Minibinder design against an Arthrobacter endonuclease domain-containing protein

The binder covers a largely helical surface of the target, an endonuclease domain-containing protein from Arthrobacter. This surface runs along the N-terminal helix and across to a helix near the C-terminus, and the 78-residue minibinder meets it with its own second and third helices. All structures and binding effects here come from calculation, not from experiment.

Target sequence: MDRGAESLLETLARTYFRQAGITVEPQVYIDGVGYVDLLVEGRLIVELDGRHHGSWAQIKKDQRRNNVSVVRGYAVLRYHYDDVVHRPAQMVAEVLAVLARRPSA

Starting binder sequence: SRRRRRRRRRLLREAYRYLDRGPERVSVERLLDLAQRAMEFYQEILENLDSPDVDEDMEDFREMSDIIDELMERKMAQ

Folding the sequences together gives this model.
Amino acid sequence: MDRGAESLLETLARTYFRQAGITVEPQVYIDGVGYVDLLVEGRLIVELDGRHHGSWAQIKKDQRRNNVSVVRGYAVLRYHYDDVVHRPAQMVAEVLAVLARRPSA
Amino acid sequence: SRRRRRRRRRLLREAYRYLDRGPERVSVERLLDLAQRAMEFYQEILENLDSPDVDEDMEDFREMSDIIDELMERKMAQ
Repeated sequence: MDRGAESLLETLARTYFRQAGITVEPQVYIDGVGYVDLLVEGRLIVELDGRHHGSWAQIKKDQRRNNVSVVRGYAVLRYHYDDVVHRPAQMVAEVLAVLARRPSA
Repeated sequence: SRRRRRRRRRLLREAYRYLDRGPERVSVERLLDLAQRAMEFYQEILENLDSPDVDEDMEDFREMSDIIDELMERKMAQ
């Protein structure tokens, strides 16, 4: 995916979250996980995938990363280009639903 | 195509108009709408990778993307 498209997709998602009153930090380093696209209220990782799906190695890497994140106590949601551009209200609603649950103790 | 070039020029001019006005004079709603249309244009580039215009289209997309990101960052910082 082009760098401009990745940046703009992140800007869209972050802006939609902020308009809904959701606190979000871009490009956060999480020990054991690496850099995540968005960290929502310190406990929900949101990954934005604008890539045309084409690599088995990338799919498996994404799965492993998701598992490590969950083991370390984070909720994880992953959104594709279409989710952000064409269905932002659904994305926001799902994030709000996750945030409405109490964090795992 | 000639329609794609015209759309590209219109989008980029709109982005520069907003940049010239500054973030205080452009609503978040208008910036989100422009961003959505820029992403739709990006999809059209990807669907026409054999076009002789691809490199020019992609450069203009990156330019409008940079402008939108800048404006949104400044607007959210106020």

At the start, the binder's Ala35, Met39, Phe61 and Ile68 surround the target's Leu8, while its Tyr42 and Arg62 meet the target's Asp2. Each variant is made from the running best and compared with it. Mutated residues always belong to the binder.

The first variant has aspartate in place of Glu40 and alanine in place of Ser65. It is predicted to strengthen binding and becomes the running best. Glu40 only grazes the target's Tyr81, whereas the shorter Asp40 hydrogen-bonds to the target's His86. Ala65 gives up serine's hydrogen bond to the backbone of the target's Gly4 but stays against Leu8, a plausible setting for a small nonpolar group. Either mutation could carry the gain.

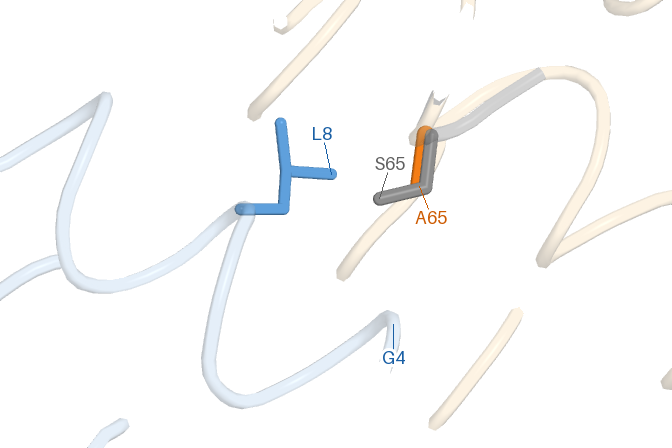
Alanine in place of Ser65 beside the target's Gly4 and Leu8, with the old side chain gray, the new one orange and target residues blue. The close-ups each come from a single predicted structure, whose polar contacts are dashed; the text counts only contacts that most of the models share.

The next variant combines proline in place of Tyr42, leucine in place of Arg62, asparagine in place of Asp69 and histidine in place of Glu73. The modelled interaction gets much weaker, and no reliable binding arrangement emerges. Tyr42 normally lies against the target's Asp2 and Ala5. Proline removes that ring and probably distorts the second helix, though the other mutations may contribute.

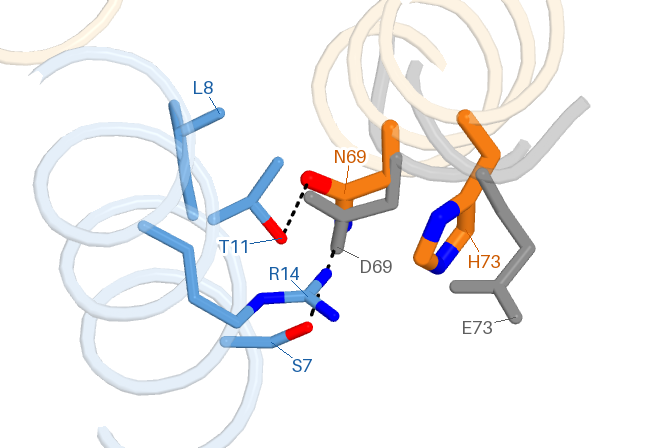
Asparagine in place of Asp69 and histidine in place of Glu73, with the target's Ser7, Leu8, Thr11 and Arg14.

With glutamate in place of Ala38 and tyrosine in place of Phe61, the predicted effect is strongly negative. The binder's placement becomes uncertain. Ala38 sits at the edge of the target's Leu8, and Phe61 covers its Gly4, Ala5 and Leu8, so a charge or hydroxyl here may be costly to bury.

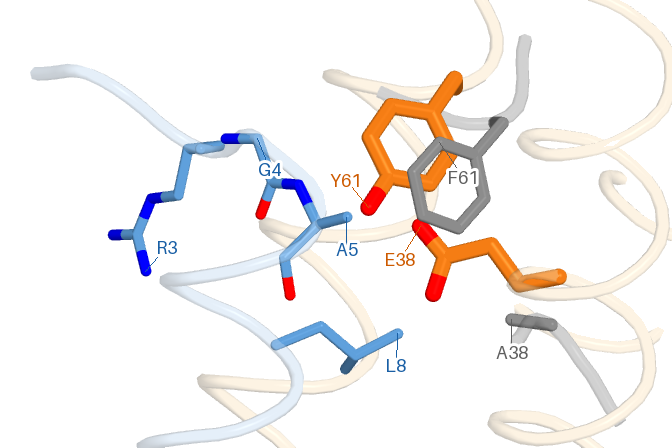
Tyrosine in place of Phe61 and glutamate in place of Ala38, with the target's Arg3, Gly4, Ala5 and Leu8.

Leucine in place of Val28, alanine in place of Gln43, leucine in place of Met58 and isoleucine in place of Met72 together leave predicted binding about the same. Leu28 gains contact with the target's Thr15 as Ile72 loses it, and Ala43 still touches the target's Tyr81. The binder's Glu73 forms a salt bridge with the target's Arg14, but its Phe61 leaves the target's Leu8. These shifts may cancel, and the running best stands.

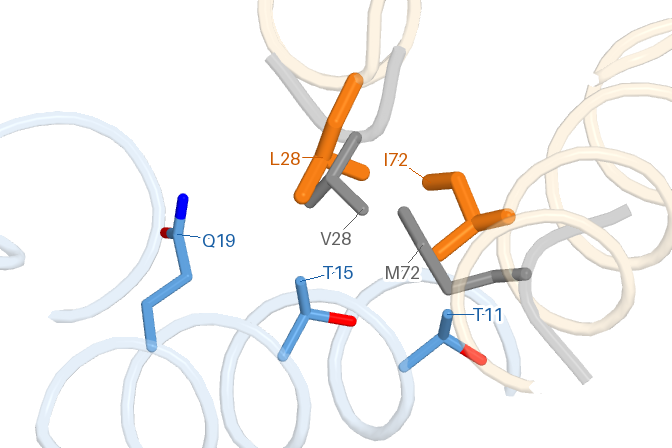
Isoleucine in place of Met72 and leucine in place of Val28, with the target's Thr11, Thr15 and Gln19.

A variant with proline in place of Met39, leucine in place of Met72 and tyrosine in place of Glu73 is far inferior by the score. It cannot be positioned with confidence. Met39 spans the target's Ala5, Leu8 and Val85, so proline, which lacks both that reach and a backbone NH for the helix, is the likeliest cause.

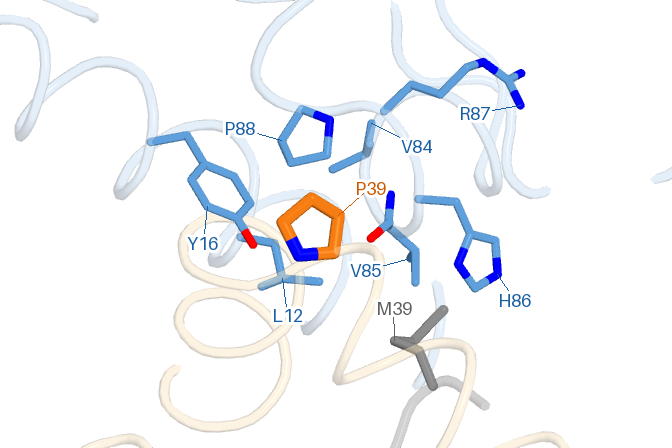
Proline in place of Met39, laid onto the earlier design's pose, with the target's Leu12, Tyr16 and Val84 to Pro88.

Alanine in place of Gln43, glutamate in place of Leu46 and aspartate in place of Glu47 are predicted to boost binding, and all three are carried forward. Positions 46 and 47, previously without lasting target contacts, now form salt bridges with the target's Arg51. Ala43 also rests against this loop arginine, whereas Gln43 leans on the target's Tyr81. Since Ala43 also appears in a neutral variant, the acids seem the likelier source of the gain.

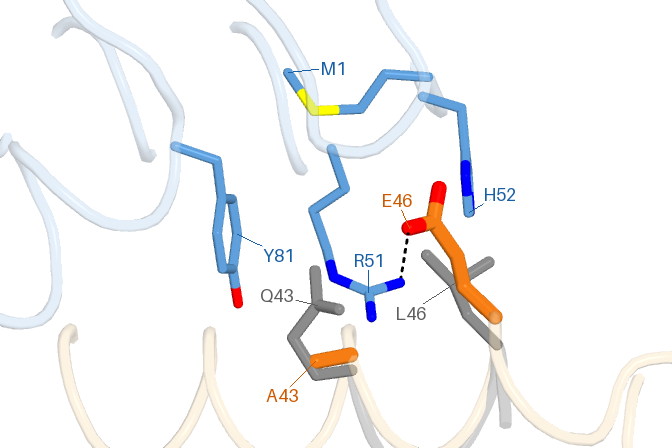
Alanine in place of Gln43 and glutamate in place of Leu46, with the target's Met1, Arg51, His52 and Tyr81.

Next come phenylalanine in place of Asp40, valine in place of Ala43, tyrosine in place of Phe61 and glutamate in place of Asp69. Predicted binding weakens sharply. Phe40 loses the hydrogen bond to the target's His86, and Glu69 the one to its Thr11. Tyr61 bonds to the backbone of the target's Gly4 but leaves Ala5, and the binder's Tyr42 loosens its hold on the target's N-terminus. The new polar contact apparently cannot offset the disturbed fit.

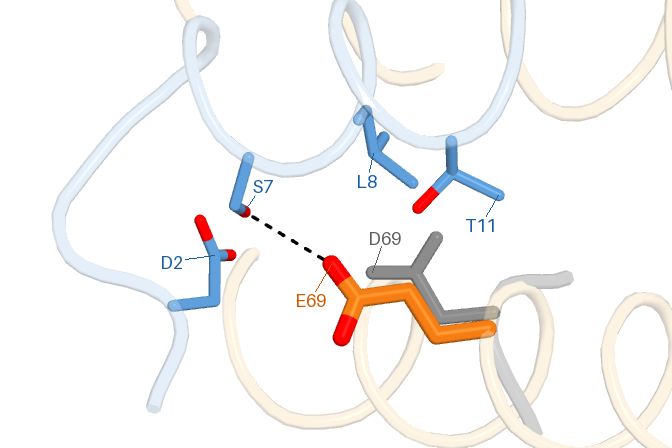
Glutamate in place of Asp69, with the target's Asp2, Ser7, Leu8 and Thr11.

Asparagine in place of Ala43, isoleucine in place of Glu46 and phenylalanine in place of Ala65 are predicted to diminish binding greatly. The model finds no dependable fit. Isoleucine cannot form a salt bridge with the target's Arg51, and a phenyl ring is probably too bulky for the space Ala65 occupies against the target's Leu8.

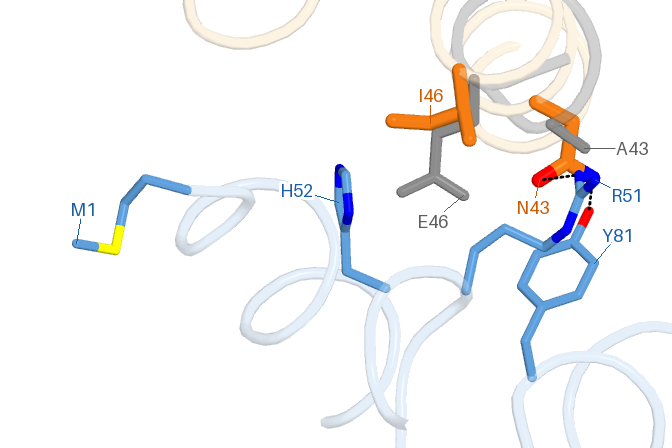
Asparagine in place of Ala43 and isoleucine in place of Glu46, with the target's Met1, Arg51, His52 and Tyr81.

With serine in place of Gln36, tyrosine in place of Met39, glutamine in place of Asp40 and lysine in place of Asp69, the modelled interaction is far weaker. Hydrogen bonds to the target's Val85, Tyr81, His86 and Thr11 disappear. Tyr39 touches the same residues as methionine, but the binder's Ala35 comes away from the target's Leu8 and Leu12, suggesting that the rigid ring props the helices apart.

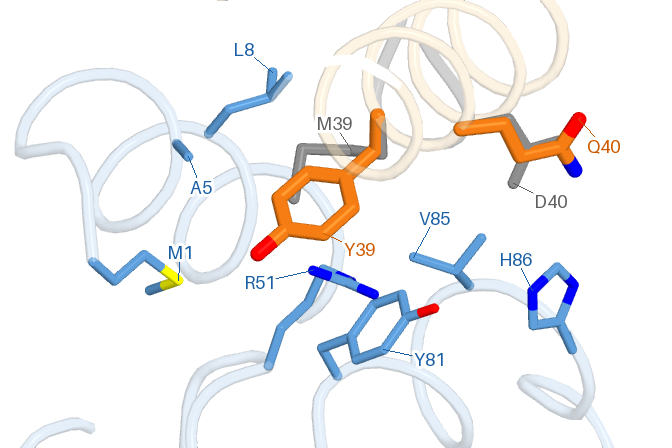
Tyrosine in place of Met39 and glutamine in place of Asp40, with the target's Met1, Ala5, Leu8, Arg51, Tyr81, Val85 and His86.

Histidine in place of Leu32 together with isoleucine in place of Phe61 has a large negative predicted effect. The bound arrangement is left unresolved. Leu32 lies against the target's Thr15 and Tyr16, where a polar ring may fit poorly, and branched isoleucine probably cannot copy the flat cover Phe61 gives the target's Gly4 and Ala5.

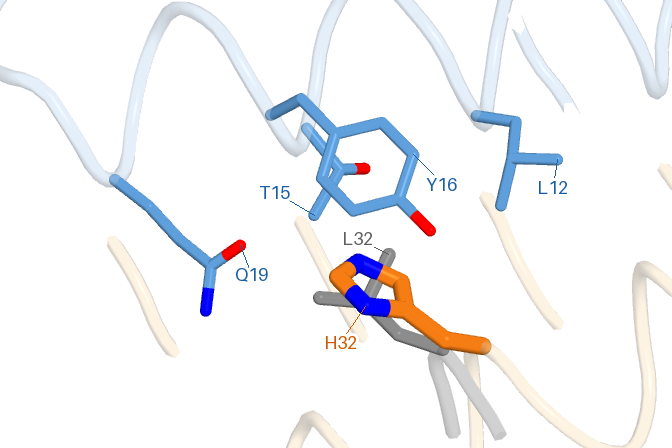
Histidine in place of Leu32, with the target's Leu12, Thr15, Tyr16 and Gln19.

Isoleucine in place of Met58 and lysine in place of Arg62 are predicted to weaken binding severely. Both original residues touch the target's Asp2. Ile58 no longer reaches it, and Lys62 stays close but loses the salt bridge, while the binder's Tyr42 slips off the target's Met1. Keeping the charge may not be enough without the reach of arginine's broad guanidinium group.

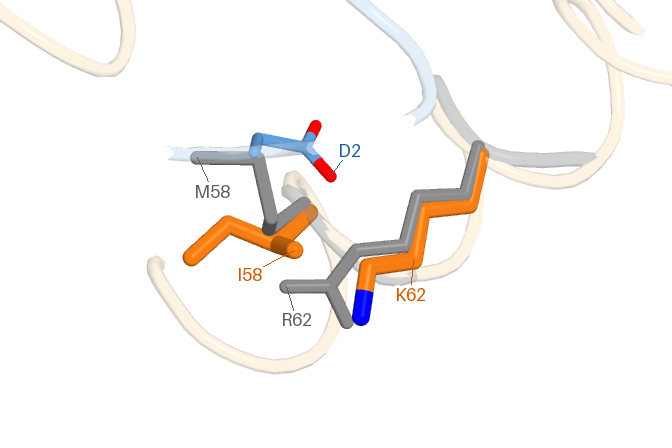
Lysine in place of Arg62 and isoleucine in place of Met58, with the target's Asp2.

Glutamate in place of Ala43 and glycine in place of Ala65 make no appreciable difference by the score, and neither is kept. Glu43 hydrogen-bonds to the target's Tyr81 and His86, but the binder's Asp40 loses its own bond to His86. Gly65, lacking a methyl group, only skims the target's Leu8. Gains and losses appear to balance.

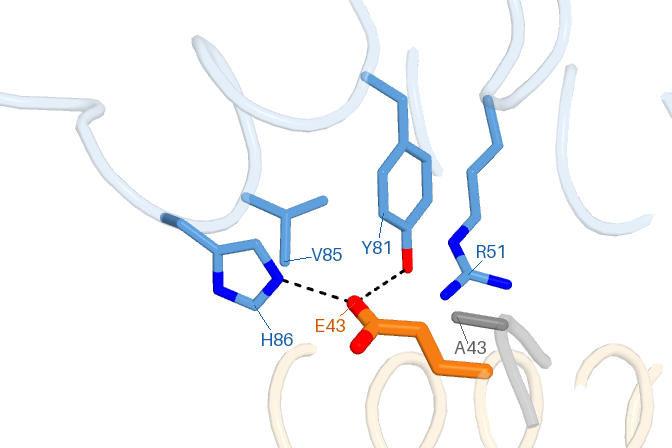
Glutamate in place of Ala43, with the target's Arg51, Tyr81, Val85 and His86.

Another variant has histidine in place of Glu29, glycine in place of Met39, isoleucine in place of Glu46 and threonine in place of Asp47. It is much inferior by the score and has no trustworthy placement. Glycine would empty the central hydrophobic site around the target's Leu8 and Val85, and the acids facing its Arg51 are gone too. Either loss could matter.

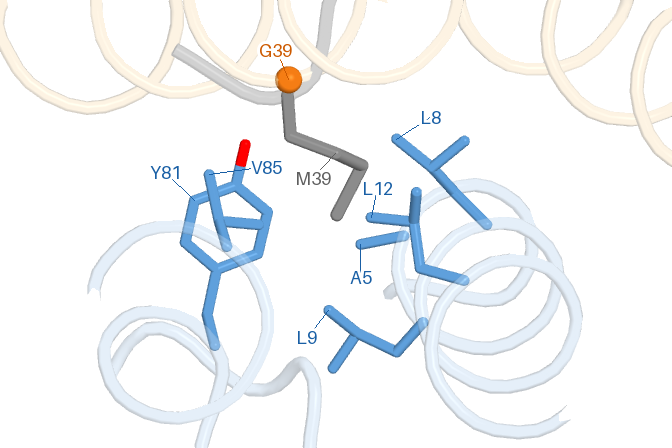
Glycine in place of Met39, with the target's Ala5, Leu8, Leu9, Leu12, Tyr81 and Val85.

For aspartate in place of Glu46 with proline in place of Asp47, the predicted effect is negative. Neither position keeps its salt bridge to the target's Arg51. Asp46 retains the charge but may be too short, or proline may bend the helix and carry it out of range.

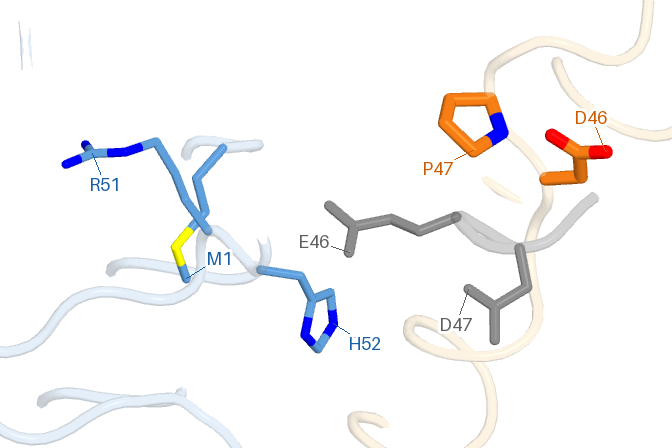
Aspartate in place of Glu46 and proline in place of Asp47, with the target's Met1, Arg51 and His52.

Glycine in place of Asp40 and isoleucine in place of Glu46 are predicted to diminish binding. Gly40 drops the hydrogen bond to the target's His86. Ile46 makes no lasting contact, and the binder's Ala43 also parts from the target's Arg51, suggesting that Glu46 helps hold that arginine against the helix.

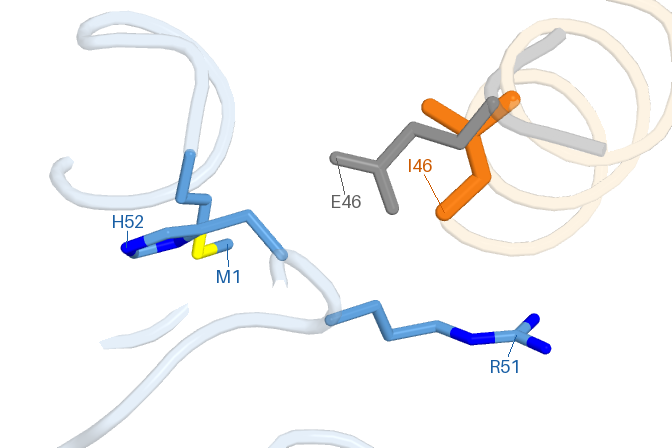
Isoleucine in place of Glu46, with the target's Met1, Arg51 and His52.

With glycine in place of Ala35, arginine in place of Gln36, glutamate in place of Asp40 and isoleucine in place of Asp69, the modelled interaction gets stronger. This becomes the running best. Ile69 trades hydrogen bonds to the target's Ser7 and Thr11 for nonpolar contact across Ser7, Leu8 and Thr11, perhaps avoiding the cost of burying a charge. Gly35 makes only slight contact but may let the helix settle closer, as the binder's Leu32 now reaches the target's Leu12. Arg36 and Glu40 give up the hydrogen bonds to the target's Val85 and His86, so those appear dispensable. No single mutation can be credited.

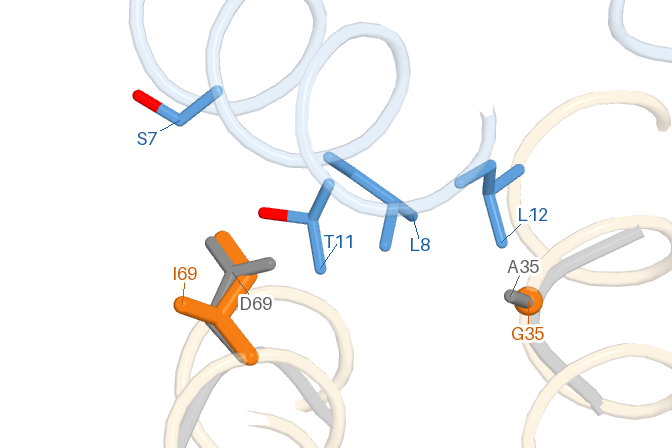
Isoleucine in place of Asp69 and glycine in place of Ala35, with the target's Ser7, Leu8, Thr11 and Leu12.

Tyrosine in place of Met39, tryptophan in place of Ala43 and leucine in place of Glu46 are predicted to weaken binding. Tyr39 keeps methionine's neighbors but loses the backbone hydrogen bond to the target's Tyr81. Trp43 lies against the target's Arg51 and Tyr81, yet the salt bridges from positions 46 and 47 vanish. The added bulk seems a poor substitute for charge pairing.

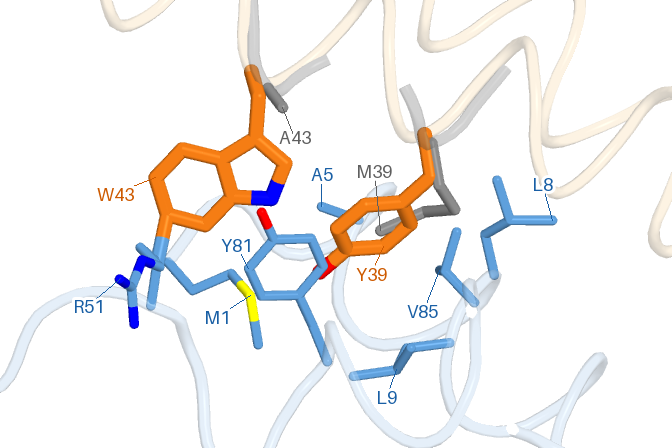
Tyrosine in place of Met39 and tryptophan in place of Ala43, with the target's Met1, Ala5, Leu8, Leu9, Arg51, Tyr81 and Val85.

The best design overall is the variant that introduces Gly35, Arg36 and Ile69. It inherits Ala43, Glu46, Asp47 and Ala65, and has its original Glu40 back. It is far superior to the start by the score, and its interface is modelled with confidence.

Final binder sequence: SRRRRRRRRRLLREAYRYLDRGPERVSVERLLDLGRRAMEFYAEIEDNLDSPDVDEDMEDFREMADIIIELMERKMAQ

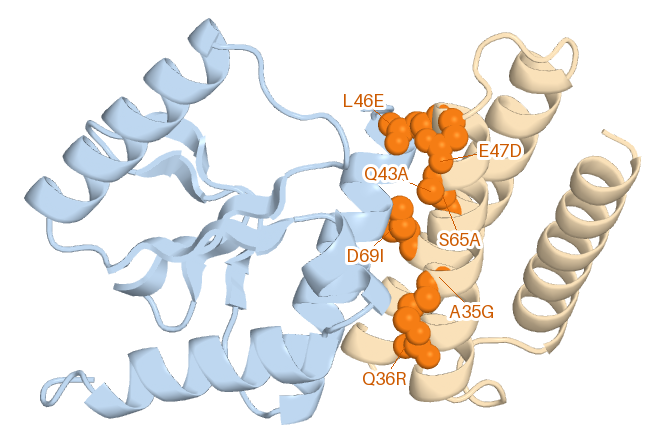
The whole final complex, with the target pale blue, the binder pale orange and side chains that differ from the start as orange spheres.

The predictions favor a close-fitting hydrophobic center with charge pairs at its rim, although every variant changes several positions at once. In the center, they favor flexible methionine at binder position 39 between the target's Leu8 and Val85, phenylalanine at 61 over its Gly4 and Ala5, and leucine at 32 beside its Tyr16. Small residues suit binder positions 35 and 65, and isoleucine suits 69. At the rim, they favor the binder's Tyr42 and Arg62 at the target's Asp2, and its Glu46 and Asp47 at the target's Arg51, with alanine or glutamate tolerated at 43. They disfavor proline in the second helix, aromatic rings at 39 or 65, added polarity at 32, 38 or 61, and loss of the salt bridges to the target's Asp2 and Arg51.